Researcher: The target is acylphosphatase from Gammaproteobacteria.

Target sequence: MIAQRFFISGRVQGVFFRASTRERARQLGLRGHAINLPDGRVEVLAAGEEAAIEALAGWLWDGPPRAKVESVVRSEAGTDEAGEGFTVG

Starting minibinder sequence: MKEELKEILDKMKKAAEEDPENEEVREAKEVVKKGEKLFKKYGDNPYKFVRALRKVLGKKGFKIFVDVVKAVASIALAELFMKLVKETQ

A model of the two together, with the target as the first chain:
């Protein structure tokens, strides 16, 4: 089990990005969160199997239909940063 | 199919309540509300339900409805819904 943090830039707020990420994370068995940041980015924390995190990372470049993702920046995170389940904030 | 449509509508409602207010979220709330009313009337007949959605929402509103379904539903539910859409064109 590992954890990673993602910062997503572009037209990513107000397009159901967080809800869509939660559904994808649920299908992949990942816990963590998706949070709207004040600067317009979305922060995603994901903890779980490495292969599942890689699958999520790939999908974050697409997002839901109305999103326009311009960048995805990722870094290591601690698994203790993620609570149970996958939440939206 | 009735149960699947209800699950989709419930997910759309939850997602619309979670996102910050903007024009897109407001439009999504409107199409979801109309979808719920049509489901009460036509939920036992998925083909009638989709035909009613097209008529009541119009081209723009129906596109928004479909985009929200794709954003919040699981891959399997979204595929099931899109099959119904194709069959009712």
């Amino acid at each position: 089990m590992i954890a990673q943090r993602f910062f997503i830039s572009g037209r990513v707020q107000g397009v159901f990005f967080r809800a869509s990420t939660r559904e994808r994370a649920r299908q992949l068995g990942l816990r963590g969160h998706a949070i709207n940041l004040p600067d317009g980015r979305v922060e995603v924390l994901a903890a779980g199997e490495e292969a599942a995190i890689e699958a999520l990372a790939g999908w974050l470049w697409d997002g839901p239909p109305r999103a326009k993702v311009e960048s995805v920046v990722r870094s290591e995170a601690g698994t203790d940063e993620a609570g149970e389940g996958f939440t939206v904030g | 199919m009735k149960e699947e449509l209800k699950e989709i509508l419930d997910k759309m409602k939850k997602a619309a309540e979670e996102d910050p207010e903007n024009e897109e979220v407001r439009e999504a709330k409107e199409v979801v509300k109309k979808g719920e009313k049509l489901f009460k009337k036509y939920g036992d007949n998925p083909y009638k339900f989709v035909r009613a959605l097209r008529k009541v929402l119009g081209k723009k509103g129906f596109k928004i409805f479909v985009d929200v379904v794709k954003a919040v539903a699981s891959i399997a539910l979204a595929e099931l819904f899109m099959k119904l859409v194709k069959e009712t064109q």

Modeller: All structures and changes in binding here are computed predictions, unconfirmed by measurement.

Researcher: What does I64L, in the binder's fourth helix, do?

Modeller: It is predicted to be beneficial. I64 only grazes the target's R66, whereas leucine rests against it. Moving the branch point farther from the backbone probably fits the arginine's long side chain better. This design becomes the reference, the best so far, on which further mutations are made and judged.

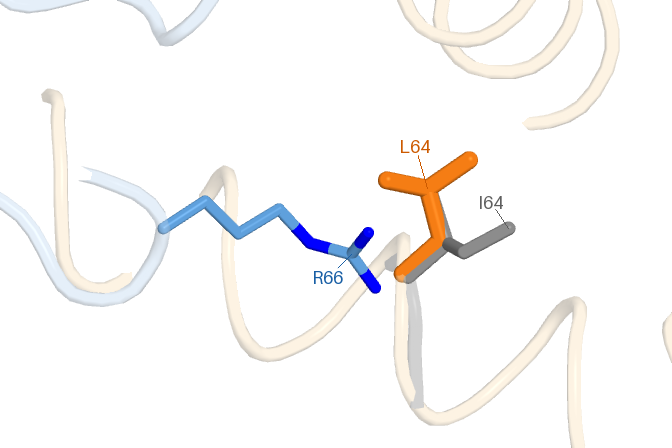
I64L beside target R66, with the old side chain gray, the new one orange and the target's residues blue. In every panel, a dashed line is a polar contact in that particular model; the text counts only contacts that most of the models share.

Researcher: What about A16M in helix 1 with D67S in helix 4?

Modeller: The predicted effect is strongly negative, so the reference stands. Methionine makes fuller contact with target F16 than alanine does. Serine still touches target R66, but gives up the aspartate's salt bridge to it and the contact with target P65. The lost charge pairing is a plausible cause, though the mutations are not separated.

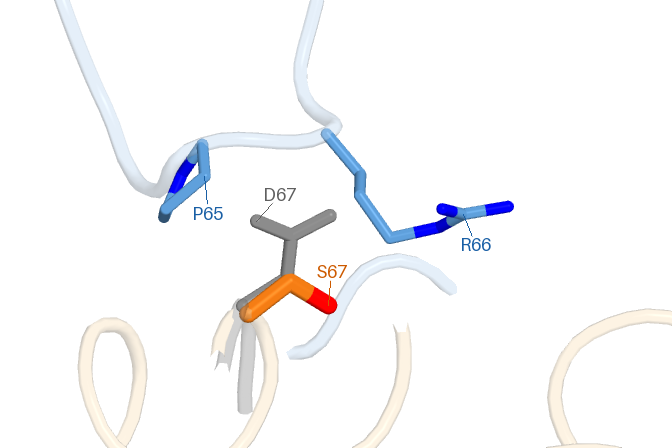
D67S with target P65 and R66.

Researcher: And K11Y in helix 1 together with V25Q in helix 2?

Modeller: That pair is predicted to be strongly deleterious and is dropped. K11 forms a salt bridge with target E23, while tyrosine merely brushes E23 and R26. Glutamine keeps the valine's contact with target G14 and also reaches F16, as does binder V72. However, the binder's loop residue D19 loses its contact with G14 and its hydrogen bonds to the backbone of target V15 and F16. Either set of losses could matter.

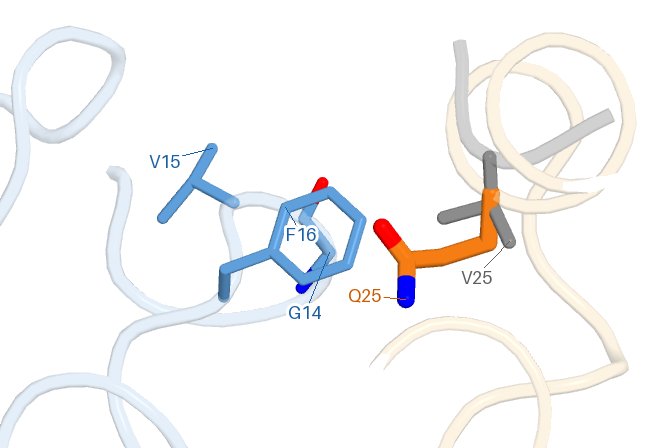
V25Q with target G14, V15 and F16.

Researcher: How does D67L fare alone?

Modeller: It has a large negative predicted effect and is not kept. Leucine still lies against target P65 and R66 but cannot form the salt bridge. Nearby, binder L64 loses contact with R66, and binder K70 with P65. This suggests that hydrophobic contact cannot replace the negative charge here, which also fits the design containing D67S.

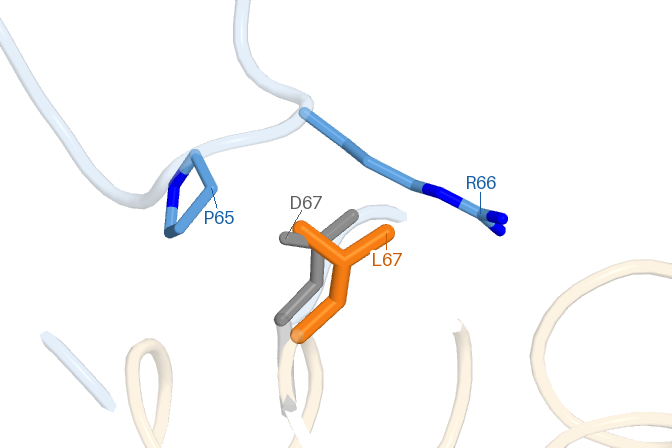
D67L next to target P65 and R66.

Researcher: Staying in helix 4, what about L64H with K70L?

Modeller: Together they are predicted to be neutral, leaving the reference unchanged. Histidine takes over the contact with target R66, and leucine meets target P65 as the lysine does. Binder D19 loses its contact with target G14 and its hydrogen bond to the V15 backbone, with no evident net cost. Both mutated positions seem to tolerate some change in chemistry.

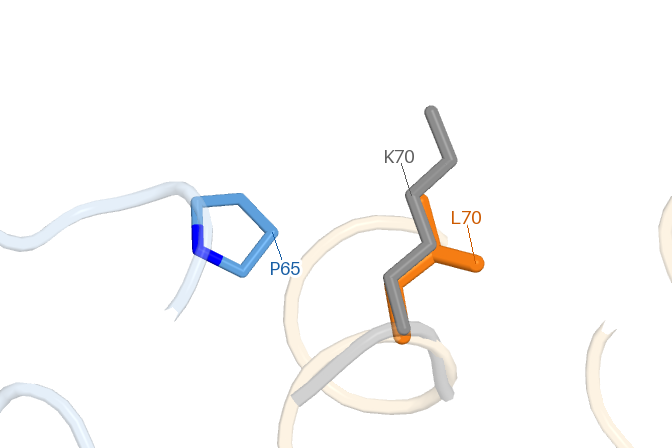
K70L beside target P65.

Researcher: What happens with K11H and L64W?

Modeller: The design is predicted to be strongly deleterious and is set aside. Histidine has no lasting contact with the target, so the bridge to E23 goes. Tryptophan lies against target R66, but binder E24 and D67 no longer nestle against that arginine, perhaps because the large ring crowds them. New contacts from binder N22, V72 and S74 to target G14, F16 and E23, respectively, do not compensate.

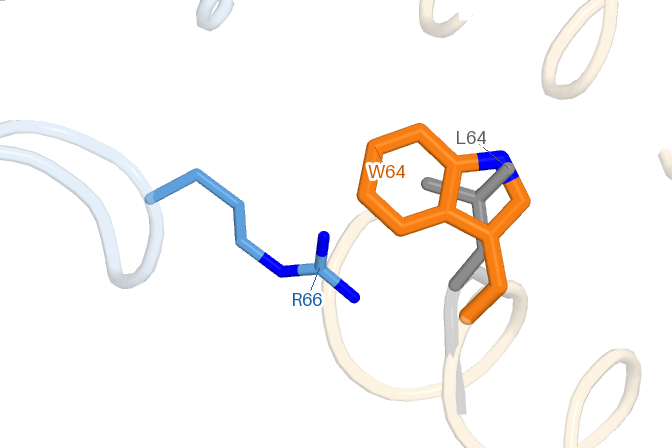
L64W beside target R66.

Researcher: And A73S, in the binder loop after helix 4?

Modeller: The prediction is neutral, and alanine stays. Either residue only skims target E23, so the added hydroxyl appears to find no useful partner.

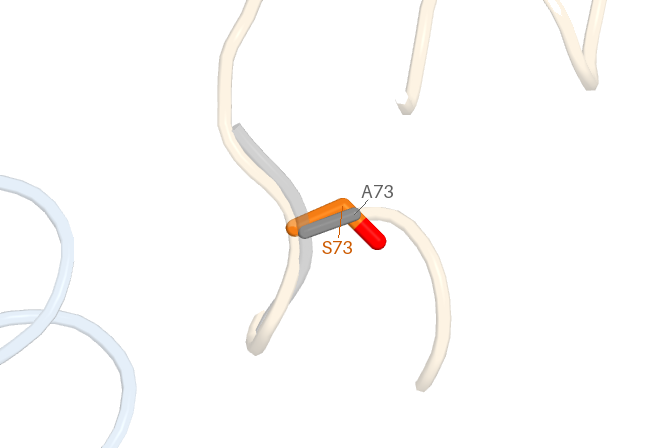
A73S, with no target residue close enough to be drawn.

Researcher: What does K14Q do in helix 1?

Modeller: It is also predicted to be neutral and is not adopted. K14 sits near target R22, positive charge beside positive charge. Glutamine removes that pairing and makes only glancing contact, so any repulsion probably costs little.

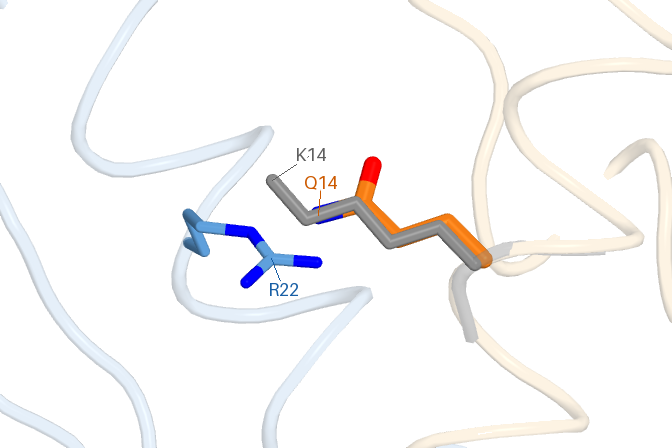
K14Q near target R22.

Researcher: How about A15L in helix 1 with I75Y in helix 5?

Modeller: Their predicted effect is strongly negative, and neither is kept. Leucine touches target F16 as alanine does, while tyrosine trades the isoleucine's contact with target R24 for a faint one with Q27. Binder A71 gains contact with F16, but binder E18 loses a backbone hydrogen bond to target R18, D19 leaves target G14, and K14 is no longer near target R22. Extra bulk at position 15 may displace the end of helix 1, though the tyrosine could contribute.

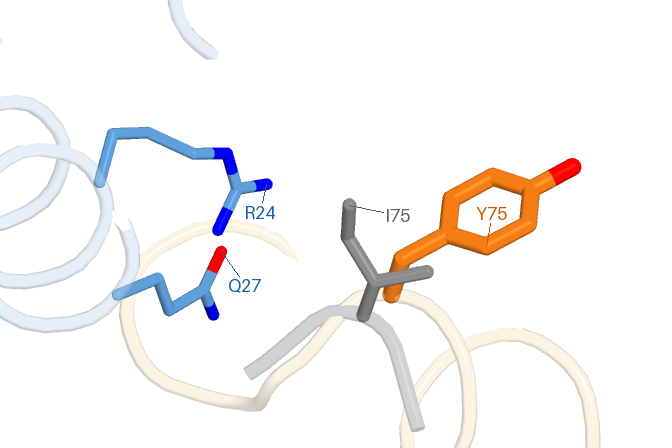
I75Y with target R24 and Q27.

Researcher: What about K14Y by itself?

Modeller: It is predicted to be deleterious, so lysine stays. The ring settles against target R22, and binder A16 gains contact with target F16. Meanwhile binder D19 loses its contact with target G14 and its hydrogen bonds to the V15 and F16 backbone. Since removing the charge with glutamine is neutral, the likelier problem is the ring disturbing the neighbouring loop.

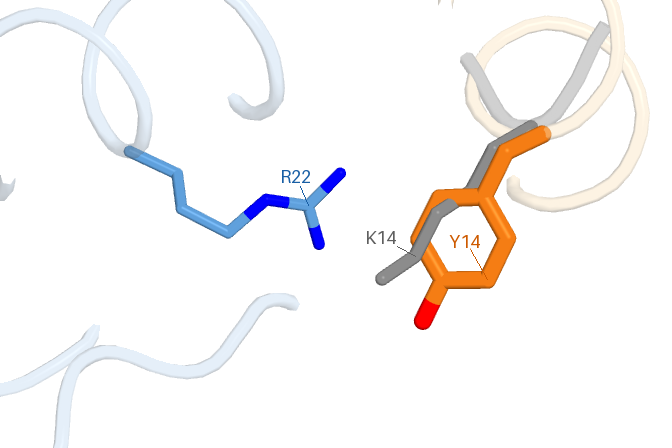
K14Y beside target R22.

Researcher: And K11I alone?

Modeller: The predicted effect is negative, and the reference holds. Isoleucine makes no stable target contact, although binder V72 now meets target F16. The lysine's salt bridge to target E23 appears to outweigh its closeness to the positive R26. Losing that bridge may also explain part of the results with K11Y and K11H.

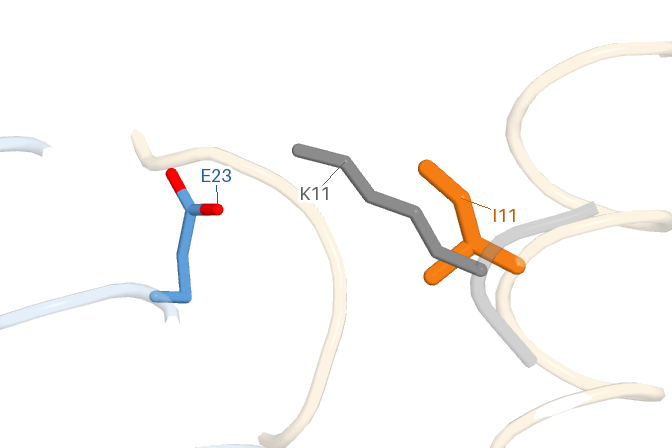
K11I near target E23.

Researcher: What comes of K14M with I75L?

Modeller: They are predicted to be neutral and are not carried forward. Methionine removes the like charge beside target R22 and hardly reaches it. Leucine replaces the isoleucine's firmer contact with target R24 by light touches on R24 and Q27. Neither position seems to need its original side chain, unless opposing effects cancel.

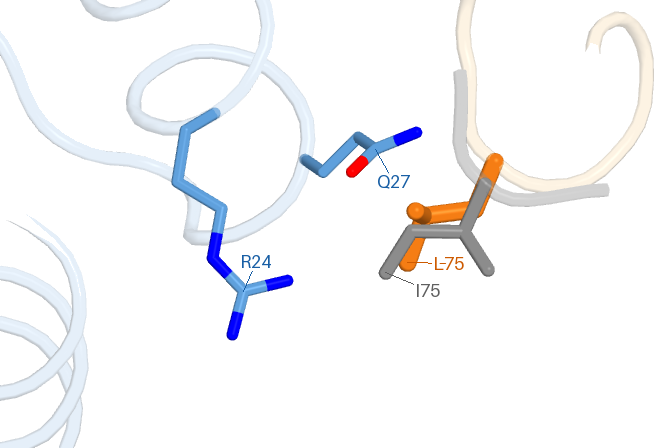
I75L with target R24 and Q27.

Researcher: What about P20I, in the loop after helix 1, with L80M in helix 5?

Modeller: The predicted effect is positive, and both join I64L in the reference. Proline touches target G14, while isoleucine covers Q13 as well. Next door, binder D19 exchanges its hydrogen bond to the backbone of target V15 for one to G14. Position 80 has no persistent target contact before or after. Broader coverage and release from proline's rigid ring are plausible reasons, but an indirect contribution from L80M cannot be excluded.

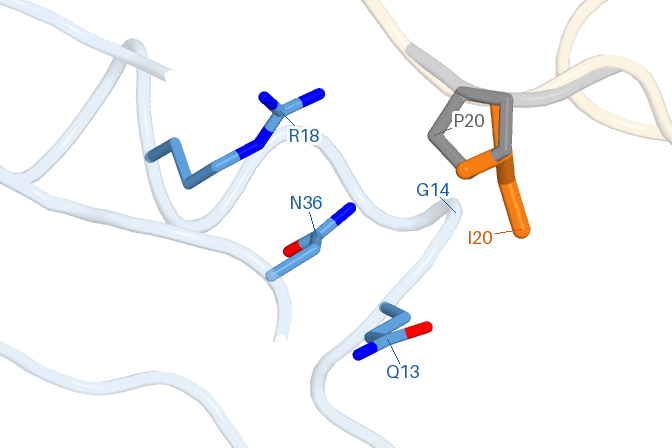
P20I with target Q13, G14, R18 and N36.

Researcher: How does K14L with I75Y compare with that reference?

Modeller: It comes out neutral in the prediction, so neither is retained. Leucine removes the charge near target R22 and just grazes it. I75 only brushes target R24 and Q27 in this reference, whereas tyrosine leans on R24 and makes a backbone hydrogen bond with Q27. The contacts do not explain why this brings no gain. Tolerance of tyrosine here points toward A15L as the earlier problem, although the backgrounds differ.

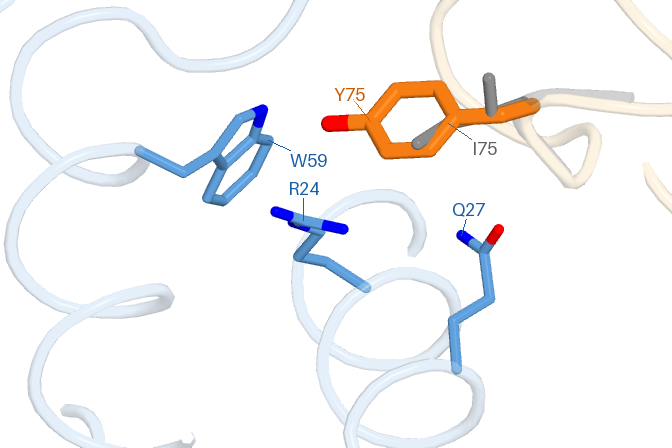
I75Y with target R24, Q27 and W59.

Researcher: And D67Y with A71R, both in helix 4?

Modeller: This design is predicted to be strongly deleterious and is discarded. It has no reliable modelled placement on the target, so its new contacts cannot be described. In the reference, D67 touches target P65 and pairs with R66, while A71 makes a backbone hydrogen bond with target S20. Tyrosine removes the acid, and arginine may be too large for the alanine's place.

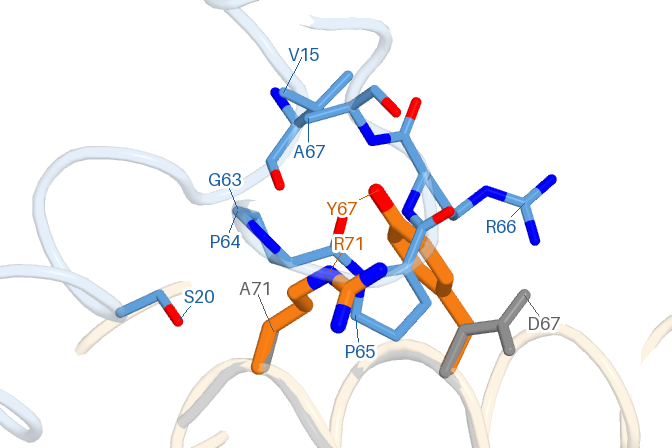
A71R and D67Y laid onto the earlier design's pose, with target residues including V15, S20, P64, P65 and R66.

Researcher: What do D19E in the loop and E24L in helix 2 do?

Modeller: They are predicted to be beneficial, and both enter the reference. Glutamate keeps the aspartate's salt bridge to target R18, contact with G14 and hydrogen bond to the F16 backbone. It also lies against F16 and bonds to the backbone of V15 in place of G14. Leucine gives up the salt bridges from E24 to target R11 and R66, but still touches R66 and adds V15.

Elsewhere, binder A15 meets target F16, N22 bonds to the target G14 backbone, and I75 gains a backbone hydrogen bond with target Q27. Binder V25 and L64 lose their contacts with G14 and R66, respectively. A longer acid and a nonpolar neighbour for V15 may fit this target loop better, but neither mutation can take the credit alone.

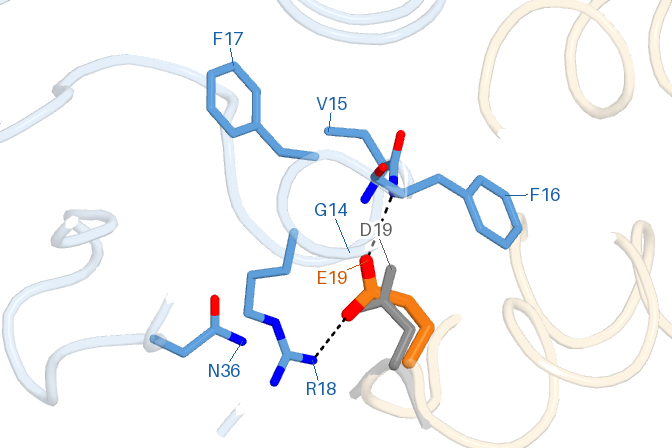
D19E with target G14, V15, F16, F17, R18 and N36.

Researcher: Which design is best overall?

Modeller: The one carrying D19E, P20I, E24L, I64L and L80M. Its predicted binding is far better than that of the starting design, and its interface is modelled with confidence.

Final sequence: MKEELKEILDKMKKAAEEEIENELVREAKEVVKKGEKLFKKYGDNPYKFVRALRKVLGKKGFKLFVDVVKAVASIALAEMFMKLVKETQ

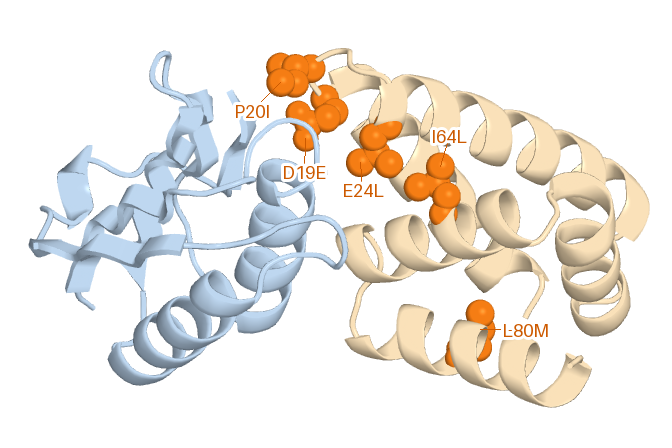
The final complex, with the target pale blue, the binder pale orange and side chains that differ from the start as orange spheres.

Researcher: What does this target want from a binder?

Modeller: The predictions favor close coverage of the target's Q13 to R18 stretch. Binder position 19 suits an acid that pairs with R18 and hydrogen-bonds to the target backbone, with aliphatic side chains at 20 and 24, although E19, I20 and L24 each arrive alongside another mutation. Binder A15, A28 and V68 give target F16 compact nonpolar neighbours.

They also favor complementary charges. Single mutations support an acid at binder position 67 for target R66 and a lysine at 11 for target E23, while binder E18 pairs with target R22 but is untested. Binder positions 14, 70, 73 and 75 appear more forgiving, and leucine is preferred to isoleucine at 64, though its contact is absent from the final model.

The changes to avoid are removing the charge at 11 or 67 and placing tyrosine at 14. Paired mutations also suggest caution with added bulk at 15, 16, 25, 64 and 71. A new contact appears to be a poor trade when it costs position 19 its hydrogen bond to the backbone of target F16.